Reshaping a minibinder against a DUF6950 domain-containing protein

The surface this binder covers is a largely helical patch rich in leucine, phenylalanine and alanine, with a few arginines and adjoining loops that offer aromatic rings and backbone groups. It belongs to the target, a DUF6950 domain-containing protein from Burkholderiales. All structures and binding outcomes here are computed predictions, not laboratory measurements.

Target sequence: MTELDDFVNARRAIPFEYFQHDCAHVAADWVKARTGHDALAPLRGEGAPLDGGSLLRALRFVRQAGGGADARASFIAAGEFLLGPARPGLTARRGDVVLARSGAKVGRVSGYSFGICTGAHVVAPGTDRLEFLPITSAEAAWSL

Starting minibinder, 64 residues: NLSFFFNFLLNFLFGGFMSKKSIFDIIKKQEPGASEEEVKEAIDDAYEIARKSGDFSEEFLNEQ

Computed backbone of the complex, before any changes:
């Protein structure tokens, strides 16, 4: 799929930036490119967690709600709310949005990141450039 | 009902190499008029929520 190659190549060297080029927003930009829909729309808008690109507002939402005990389940639940039922990560196909185990190298404390399946890899933003993880890291997948 | 998105936002916010100082600097750039005390409290509180959740790596938490 040449659309995905073009999408990835245009973003290869873009540094990580909250609200612009982070794991959620890169995946959402790909969903927008494929379907015309903004997957993050429920989180935007006046008073919503991503409103205005304010990191302080996002922190305040976290303080009010507290955290959950299971990051993997929380990420999958969020993906299912935004994208529909998840498939097992091992069924991921080129162009799917995936949730991948990642570790600290791509900037994830929880060890998980949303990304895009390119076939043999999952692509997600790292600090200075896109990072490529093995597809075996995929925990969940969403077809577009 | 967006309550489960708070766990997502927590991981989004702290799902990287970002130290408390880096997050503070980003917020001060975004909102220069924000109270430094309030910003530090918000960061500290979110880090404690992350610590209590058990979902964050030892490496990240050791940067506190």
């Amino acid at each position: 799929m040449t659309e995905l190659d073009d999408f990835v190549n245009a973003r290869r060297a873009i540094p990580f930036e909250y609200f612009q080029h982070d794991c959620a927003h890169v995946a959402a930009d790909w969903v927008k490119a494929r379907t015309g829909h903004d997957a993050l729309a429920p989180l935007r808008g006046e008073g919503a967690p991503l409103d205005g690109g304010s990191l302080l507002r996002a922190l305040r939402f976290v303080r009010q709600a507290g955290g959950g005990a299971d990051a993997r389940a929380s990420f999958i639940a969020a993906g299912e709310f935004l994208l529909g039922p998840a498939r097992p990560g091992l069924t991921a196909r080129r162009g799917d949005v995936v949730l991948a185990r990642s570790g600290a190298k791509v900037g994830r404390v929880s060890g998980y990141s949303f990304g895009i399946c390119t076939g043999a890899h999952v692509v997600a933003p790292g600090t200075d450039r896109l990072e490529f993880l093995p597809i075996t890291s995929a925990e969940a997948a969403w077809s577009l | 009902n967006l309550s489960f998105f708070f766990n997502f936002l927590l991981n989004f916010l702290f799902g990287g190499f970002m130290s408390k100082k880096s997050i503070f600097d980003i917020i001060k750039k975004q909102e220069p008029g924000a109270s430094e005390e309030e910003v530090k409290e918000a960061i500290d509180d979110a880090y404690e929520i992350a610590r209590k959740s058990g979902d964050f790596s030892e490496e990240f938490l050791n940067e506190q």

The binder's first helix lays phenylalanines and leucines across the patch. Its second helix meets target L55 and L56, while its third places E38 and D45 in salt bridges with target R60 and R63. Every change is made in the binder, and each mutant is compared with the parent, meaning the best design so far.

Problem: If N7S+F17S were made, would predicted binding suffer?

Solution: No, it would hold steady, and the parent stays. In the first helix, binder N7 hydrogen bonds to target S74 and the G68 backbone, whereas the shorter serine makes no lasting contact. Binder loop residue F17 rests against target A104 through G107 and T127, a region S17 only grazes. Neither original side chain seems essential.

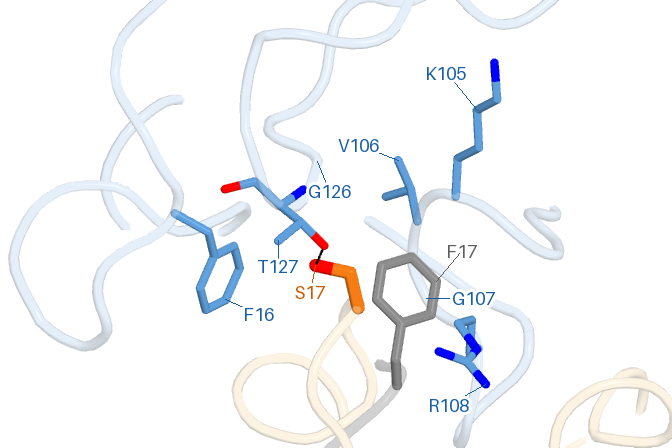
F17S near target K105, G107 and T127, with the old side chain gray, the new one orange and target residues blue. The close-ups each come from a single predicted structure, whose polar contacts are dashed; a bond that most other predictions lack is treated as absent in the text.

Problem: Does the A42R mutant retain less predicted affinity than the parent?

Solution: Yes, far less, and it is dropped. Binder A42, in the third helix, sits against target L59 and R63. With arginine there, the binder cannot be placed reliably. A long, positive side chain probably crowds this spot and repels the target's arginines.

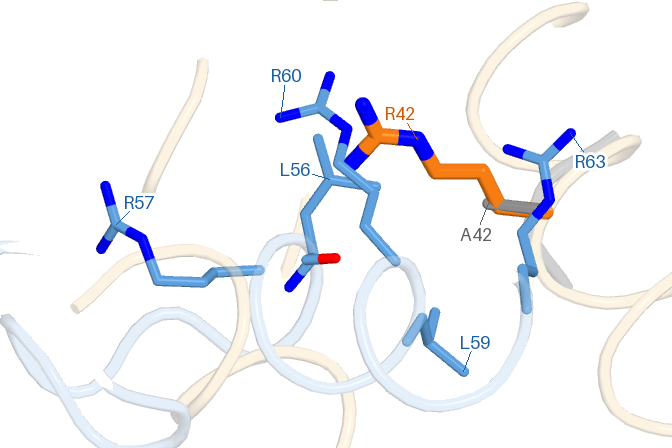
A42R laid onto the parent's pose, beside target L59, R60 and R63.

Problem: Does modelled binding survive D55N intact?

Solution: Yes, intact, though the parent stays. Binder loop residue D55 skims target D70, A71 and S110. Neutral asparagine settles against target A71 and hydrogen bonds to its backbone, but the added bond brings no clear benefit.

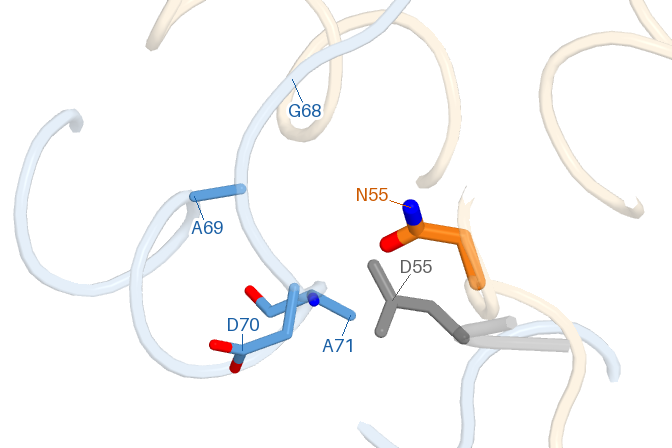
D55N beside target D70 and A71.

Problem: Is the F12P+V39R mutant predicted to be a stronger binder?

Solution: No, it is predicted to be weaker and is discarded. Binder F12, in the first helix, contacts target Y18, F19 and D22; proline meets target L59 instead. In the third helix, V39R gives up a contact with target L56. The binder shifts, and its N7 loses target S74. Proline removes a ring and tends to disrupt helices, but either change could be responsible.

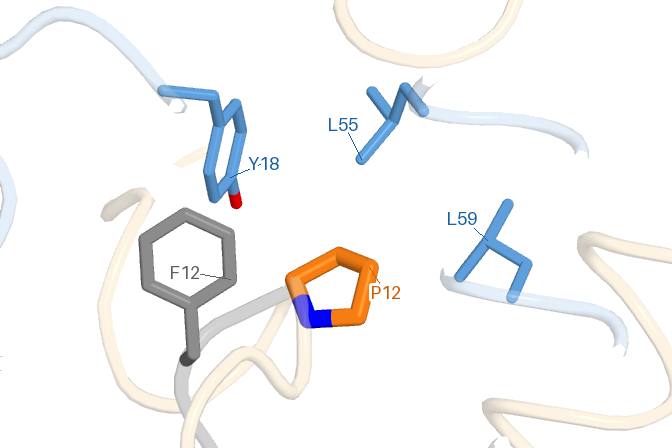
F12P near target Y18, L55 and L59, with the old binder laid onto the new pose.

Problem: Would G16P+I49L make computed binding suffer?

Solution: No, it would stay level, so neither change is kept. Binder loop residue G16 brushes target G107 through V109, while proline rests on target F16 and G126. In the third helix, leucine keeps binder I49's contacts with target V62 and G66 but loses R63. The gains and losses may offset each other.

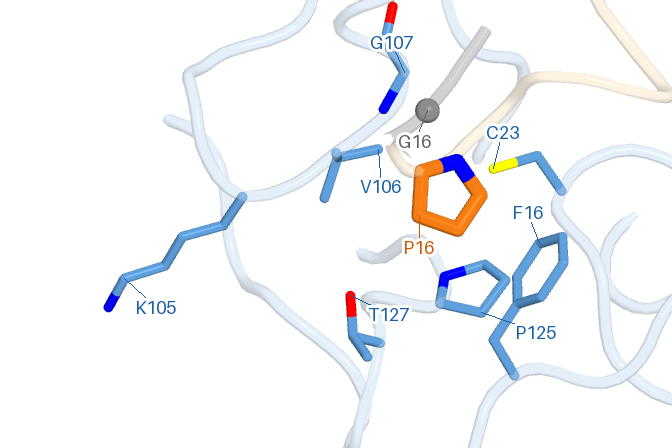
G16P near target F16, G107 and T127.

Problem: Is L10F+F17L expected to retain less affinity than the parent?

Solution: No, about the same, and the parent stands. In the first helix, L10F trades target V62 for F75. Binder L17 keeps target T127 and adds G126, but leaves the A104 through G107 stretch. Both positions stay hydrophobic and appear able to switch partners.

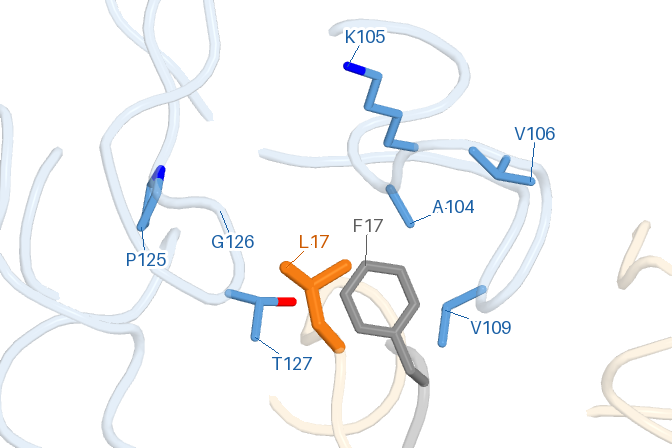
F17L near target V106, G126 and T127.

Problem: Does predicted binding come through L13V intact?

Solution: Yes, essentially unchanged, so the parent remains. At the end of the first helix, valine loses target L55 but keeps A58, L59 and the hydrogen bond to target Y18. That bond uses the binder's backbone, which may explain why a shorter side chain suffices.

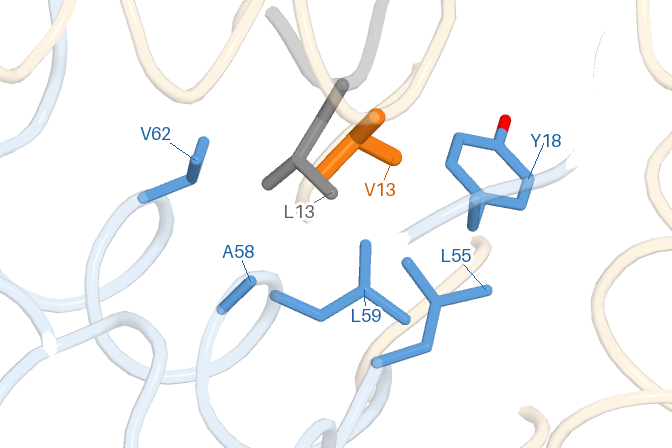
L13V among target Y18, L55, A58 and L59.

Problem: Does F5W+F6I give a stronger binder in the model?

Solution: No, it is modelled to bind about as well and is not adopted. Just before the first helix, binder W5 covers target L43, F81 and L82, as F5 does. Binder I6 keeps target A65 and exchanges F61 for G66 and G67. This greasy area apparently accepts more than one hydrophobic shape.

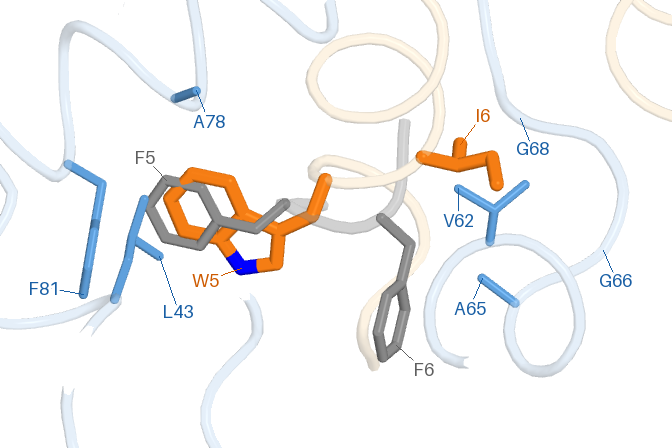
F5W and F6I near target L43, A65, G66 and F81.

Problem: If F4D+F8M were made, would modelled binding suffer?

Solution: No, it would hold steady, leaving the parent in place. Binder F4, in the opening loop, lies on target A77 and F81, while aspartate finds no stable partner. Binder F8 reaches from the first helix to target A24, L43, F75, A78 and F114; methionine keeps only F75. The contacts do not explain why so much lost packing costs so little.

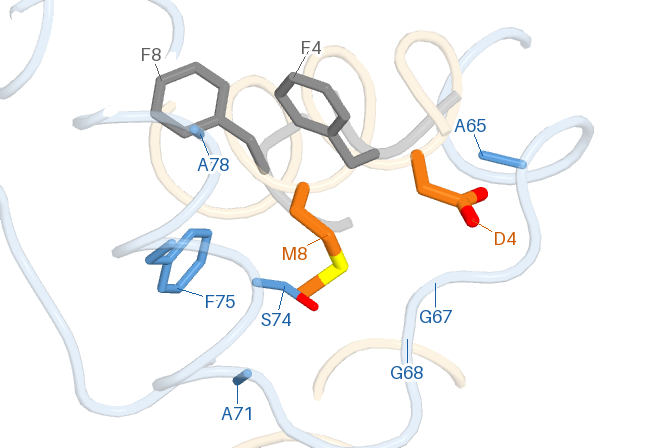
F4D and F8M near target S74, F75 and A78.

Problem: Does I23L+E31H retain less computed affinity than the parent?

Solution: Yes, much less, and both changes are rejected. Binder I23, in the second helix, touches target L55. In the following loop, binder E31 hydrogen bonds to target S54 and leans on L56. The mutant has no dependable placement. Histidine may fail to replace glutamate's hydrogen bond, although I23L could also contribute.

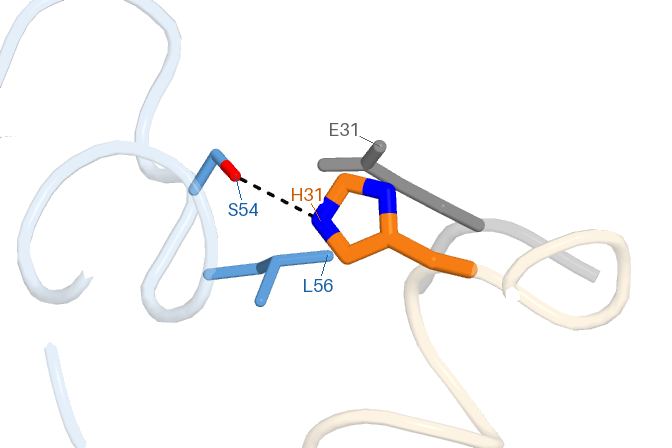
E31H beside target S54 and L56.

Problem: Is binding expected to survive L2H+S53L intact?

Solution: Yes, intact but no better, so the parent continues. Near the chain's start, binder L2 has no consistent partner, and histidine only brushes target A65. In the third helix, S53L turns a glancing approach to target G68 and A69 into packing against G68 and D70. Glycine and aspartate probably offer leucine little hydrophobic surface.

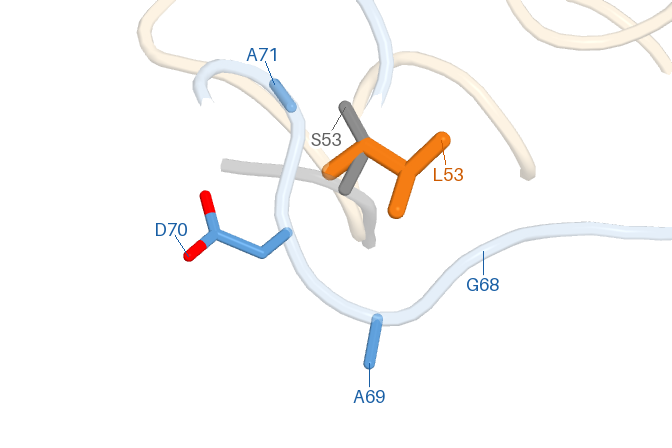
S53L near target G68 and D70, with the old binder laid onto the new pose.

Problem: Is F4Y+E31R a stronger binder by prediction?

Solution: No, it is predicted to be far weaker and is set aside. The parent's F4 contacts target A77 and F81, and its E31 contacts target S54 and L56, but the mutant's arrangement is uncertain. Both mutants that replace binder E31 fare badly, suggesting that its hydrogen-bond-accepting carboxylate matters. Each carries a second change, however, so neither isolates it.

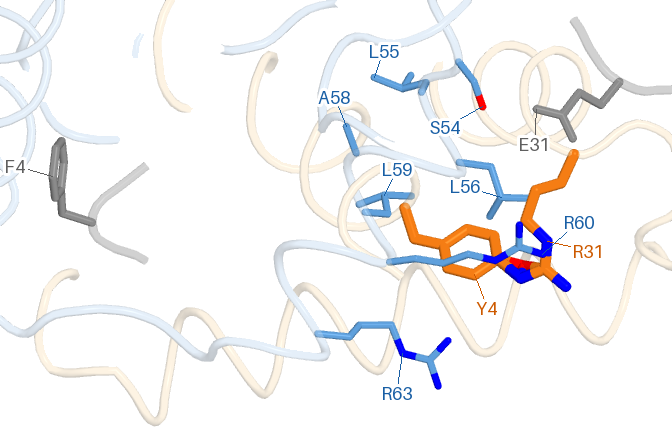
The F4Y+E31R mutant laid onto the parent's pose, with target S54, L56 and R60.

Problem: Would predicted binding suffer with I27Y?

Solution: Yes, severely, so isoleucine stays. Binder I27, in the second helix, nestles against target L55 and L56. With tyrosine, no trustworthy complex emerges. Its larger ring and polar tip probably fit poorly against the two leucines.

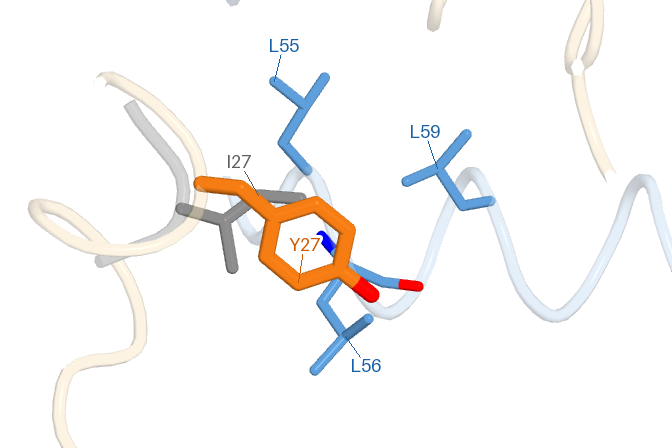
I27Y laid onto the parent's pose, beside target L55, L56 and L59.

Problem: Does G16N retain less modelled affinity than the parent?

Solution: No, it retains the same and is not carried forward. Like glycine, asparagine only skims the target loop around G107 and V109. A salt bridge appears elsewhere, between binder E63 and target R108, without evident advantage.

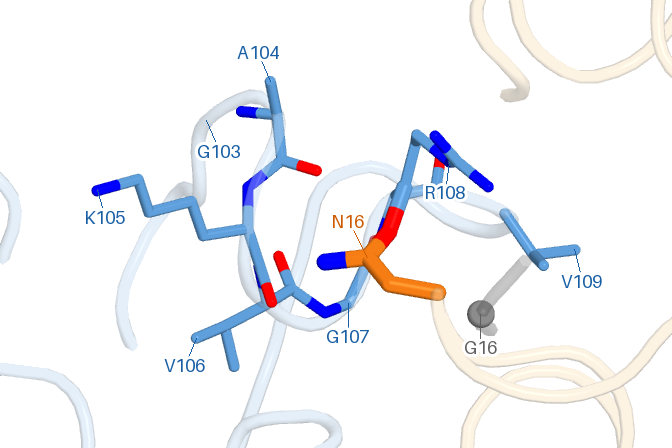
G16N near target K105, G107 and V109.

Problem: Does computed binding survive N7H intact?

Solution: Yes, and it improves greatly, making this mutant the new parent. Binder N7 hydrogen bonds to target S74 and the G68 backbone. Histidine instead bonds to target S110 and the A69 backbone, while lying against target A71, S74 and F75. Binder F4 also gains a backbone hydrogen bond to target S74. A ring that both packs and hydrogen bonds probably suits this partly polar site, supplying something that neither asparagine nor serine offers.

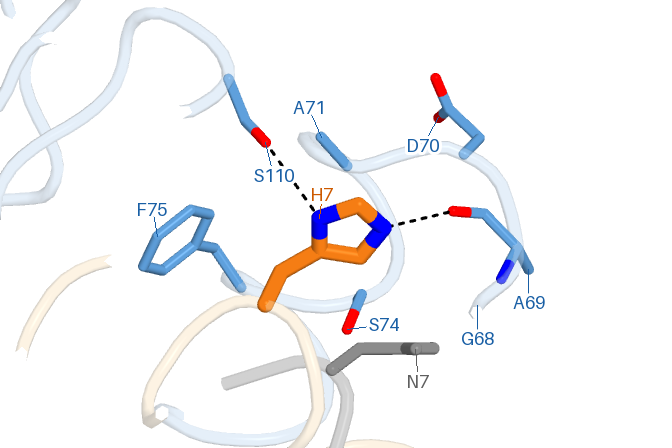
N7H among target A69, A71, S74, F75 and S110.

Problem: Is I23Q+I49V expected to bind more strongly?

Solution: No, about as well, so the N7H parent stays. Binder I23 now only grazes the target, whereas glutamine hydrogen bonds to target Y18 and touches L55. Binder V49 keeps target V62 and adds R63. Losses elsewhere, including binder F12's contact with target L55, may cancel these gains.

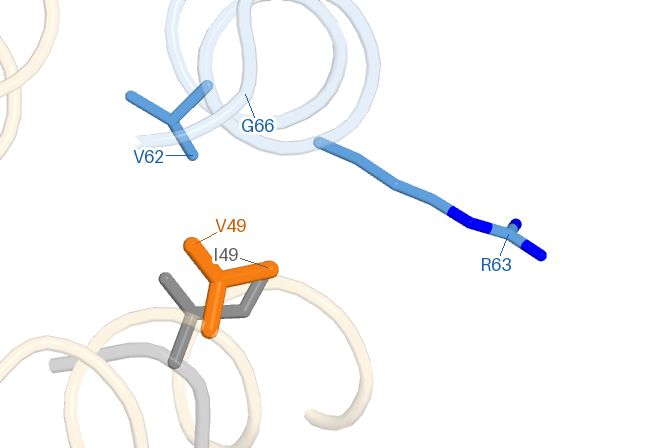
I49V beside target V62, R63 and G66.

Problem: If F4W+I23T were made, would computed binding suffer?

Solution: Yes, heavily, and the pair is dropped. Binder W4 still covers target A77, A78 and F81 but lacks the parent's backbone hydrogen bond to target S74. Binder T23 makes firmer contact with target L55 than isoleucine does. Meanwhile, binder L2 loses target P49 and F61, and binder F5 loses target A78. Bulky tryptophan may unsettle the opening loop, though threonine's share is unknown.

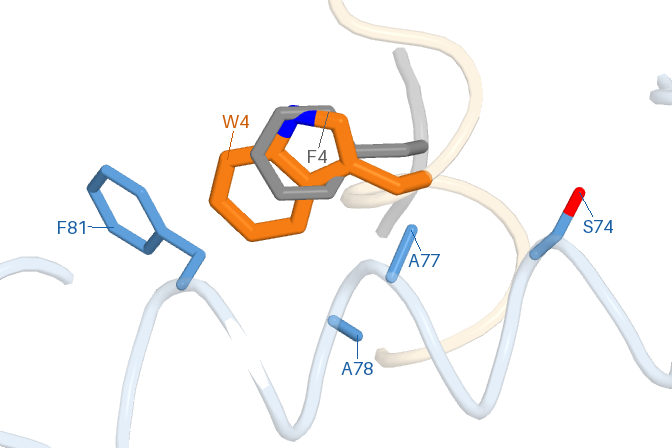
F4W near target S74, A77, A78 and F81.

Problem: Does F12A keep less predicted affinity than the parent?

Solution: Yes, far less, so phenylalanine stays. In this parent, binder F12 spans target Y18, F19, D22, L50 and L55, while alanine reaches only D22. Binder F4 and F5 also lose contacts. This single change suggests that the ring anchors the first helix among the target's aromatic and leucine side chains, consistent with the setback from F12P+V39R.

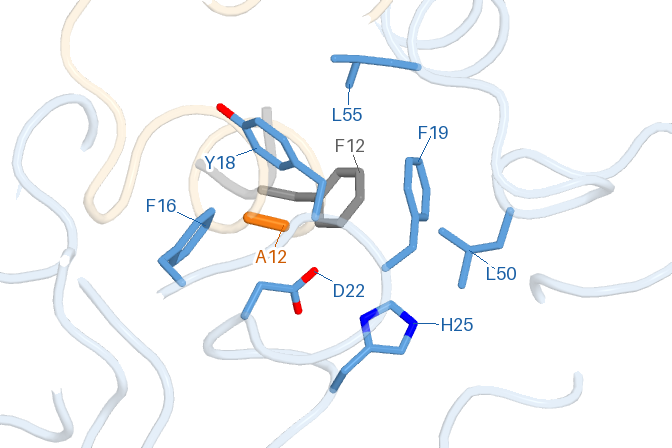
F12A among target Y18, F19, D22, L50 and L55.

Problem: Does modelled binding survive L9I+G15Q intact?

Solution: Yes, and it improves, so both changes are kept. In the first helix, binder I9 preserves leucine's contacts with target P49, L50 and F61 and adds A58 and V62. In the next loop, binder G15 shares a backbone hydrogen bond with target G107. Glutamine instead lies against target F16, D22 and C23 and bonds to the C23 backbone. Fuller hydrophobic packing, the new polar reach, or both could account for the gain.

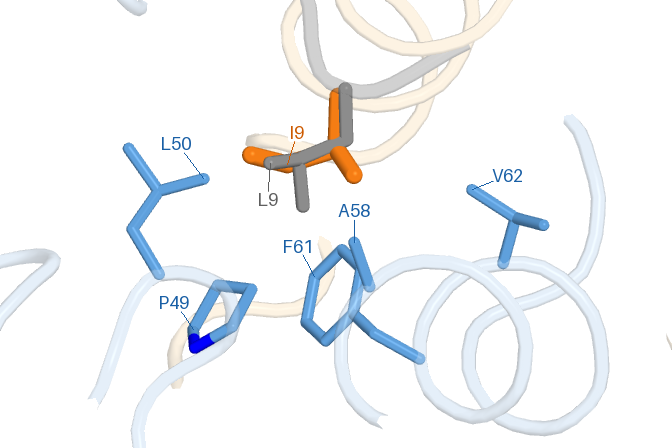
L9I among target P49, L50, A58, F61 and V62.

The best design overall carries N7H+L9I+G15Q. It is predicted to bind far better than the starting design, and its interface is modelled with confidence.

Final sequence: NLSFFFHFILNFLFQGFMSKKSIFDIIKKQEPGASEEEVKEAIDDAYEIARKSGDFSEEFLNEQ

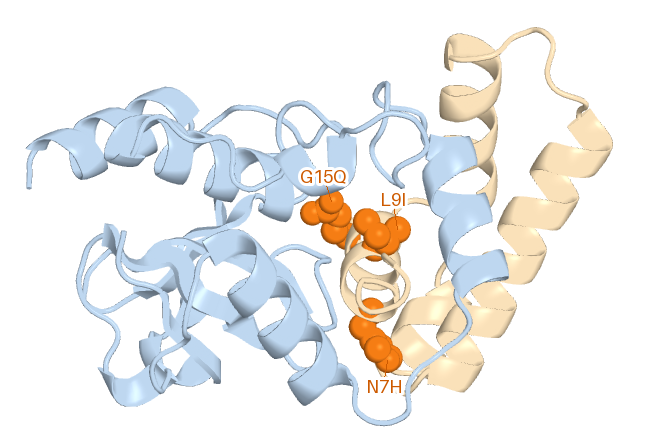
The final complex, with the target pale blue, the binder pale orange and the side chains that differ from the start as orange spheres.

For this target, the predictions favor a largely hydrophobic first helix with well-placed polar groups. The clearest evidence supports binder F12, an aromatic ring against target Y18 and F19, and binder H7, a polar ring that in the final design rests on target A71 and S74 and bonds to the G68 backbone. Binder I9 near target F61 and binder Q15 at the target C23 backbone are favored as a pair. Further along, the predictions favor aliphatic binder I27 against target L55 and L56, small binder A42 against target L59 and R63, and, less certainly, acidic binder E31 beside target S54.

Binder positions 5, 6, 8, 10, 13 and 49 accept the hydrophobic alternatives tried, and loop positions 16, 17 and 55 also look tolerant. The predictions argue against removing the ring at binder position 12, or placing tyrosine at 27 or arginine at 42. Replacing binder E31 or enlarging binder F4 is also suspect, although that evidence comes only from paired changes.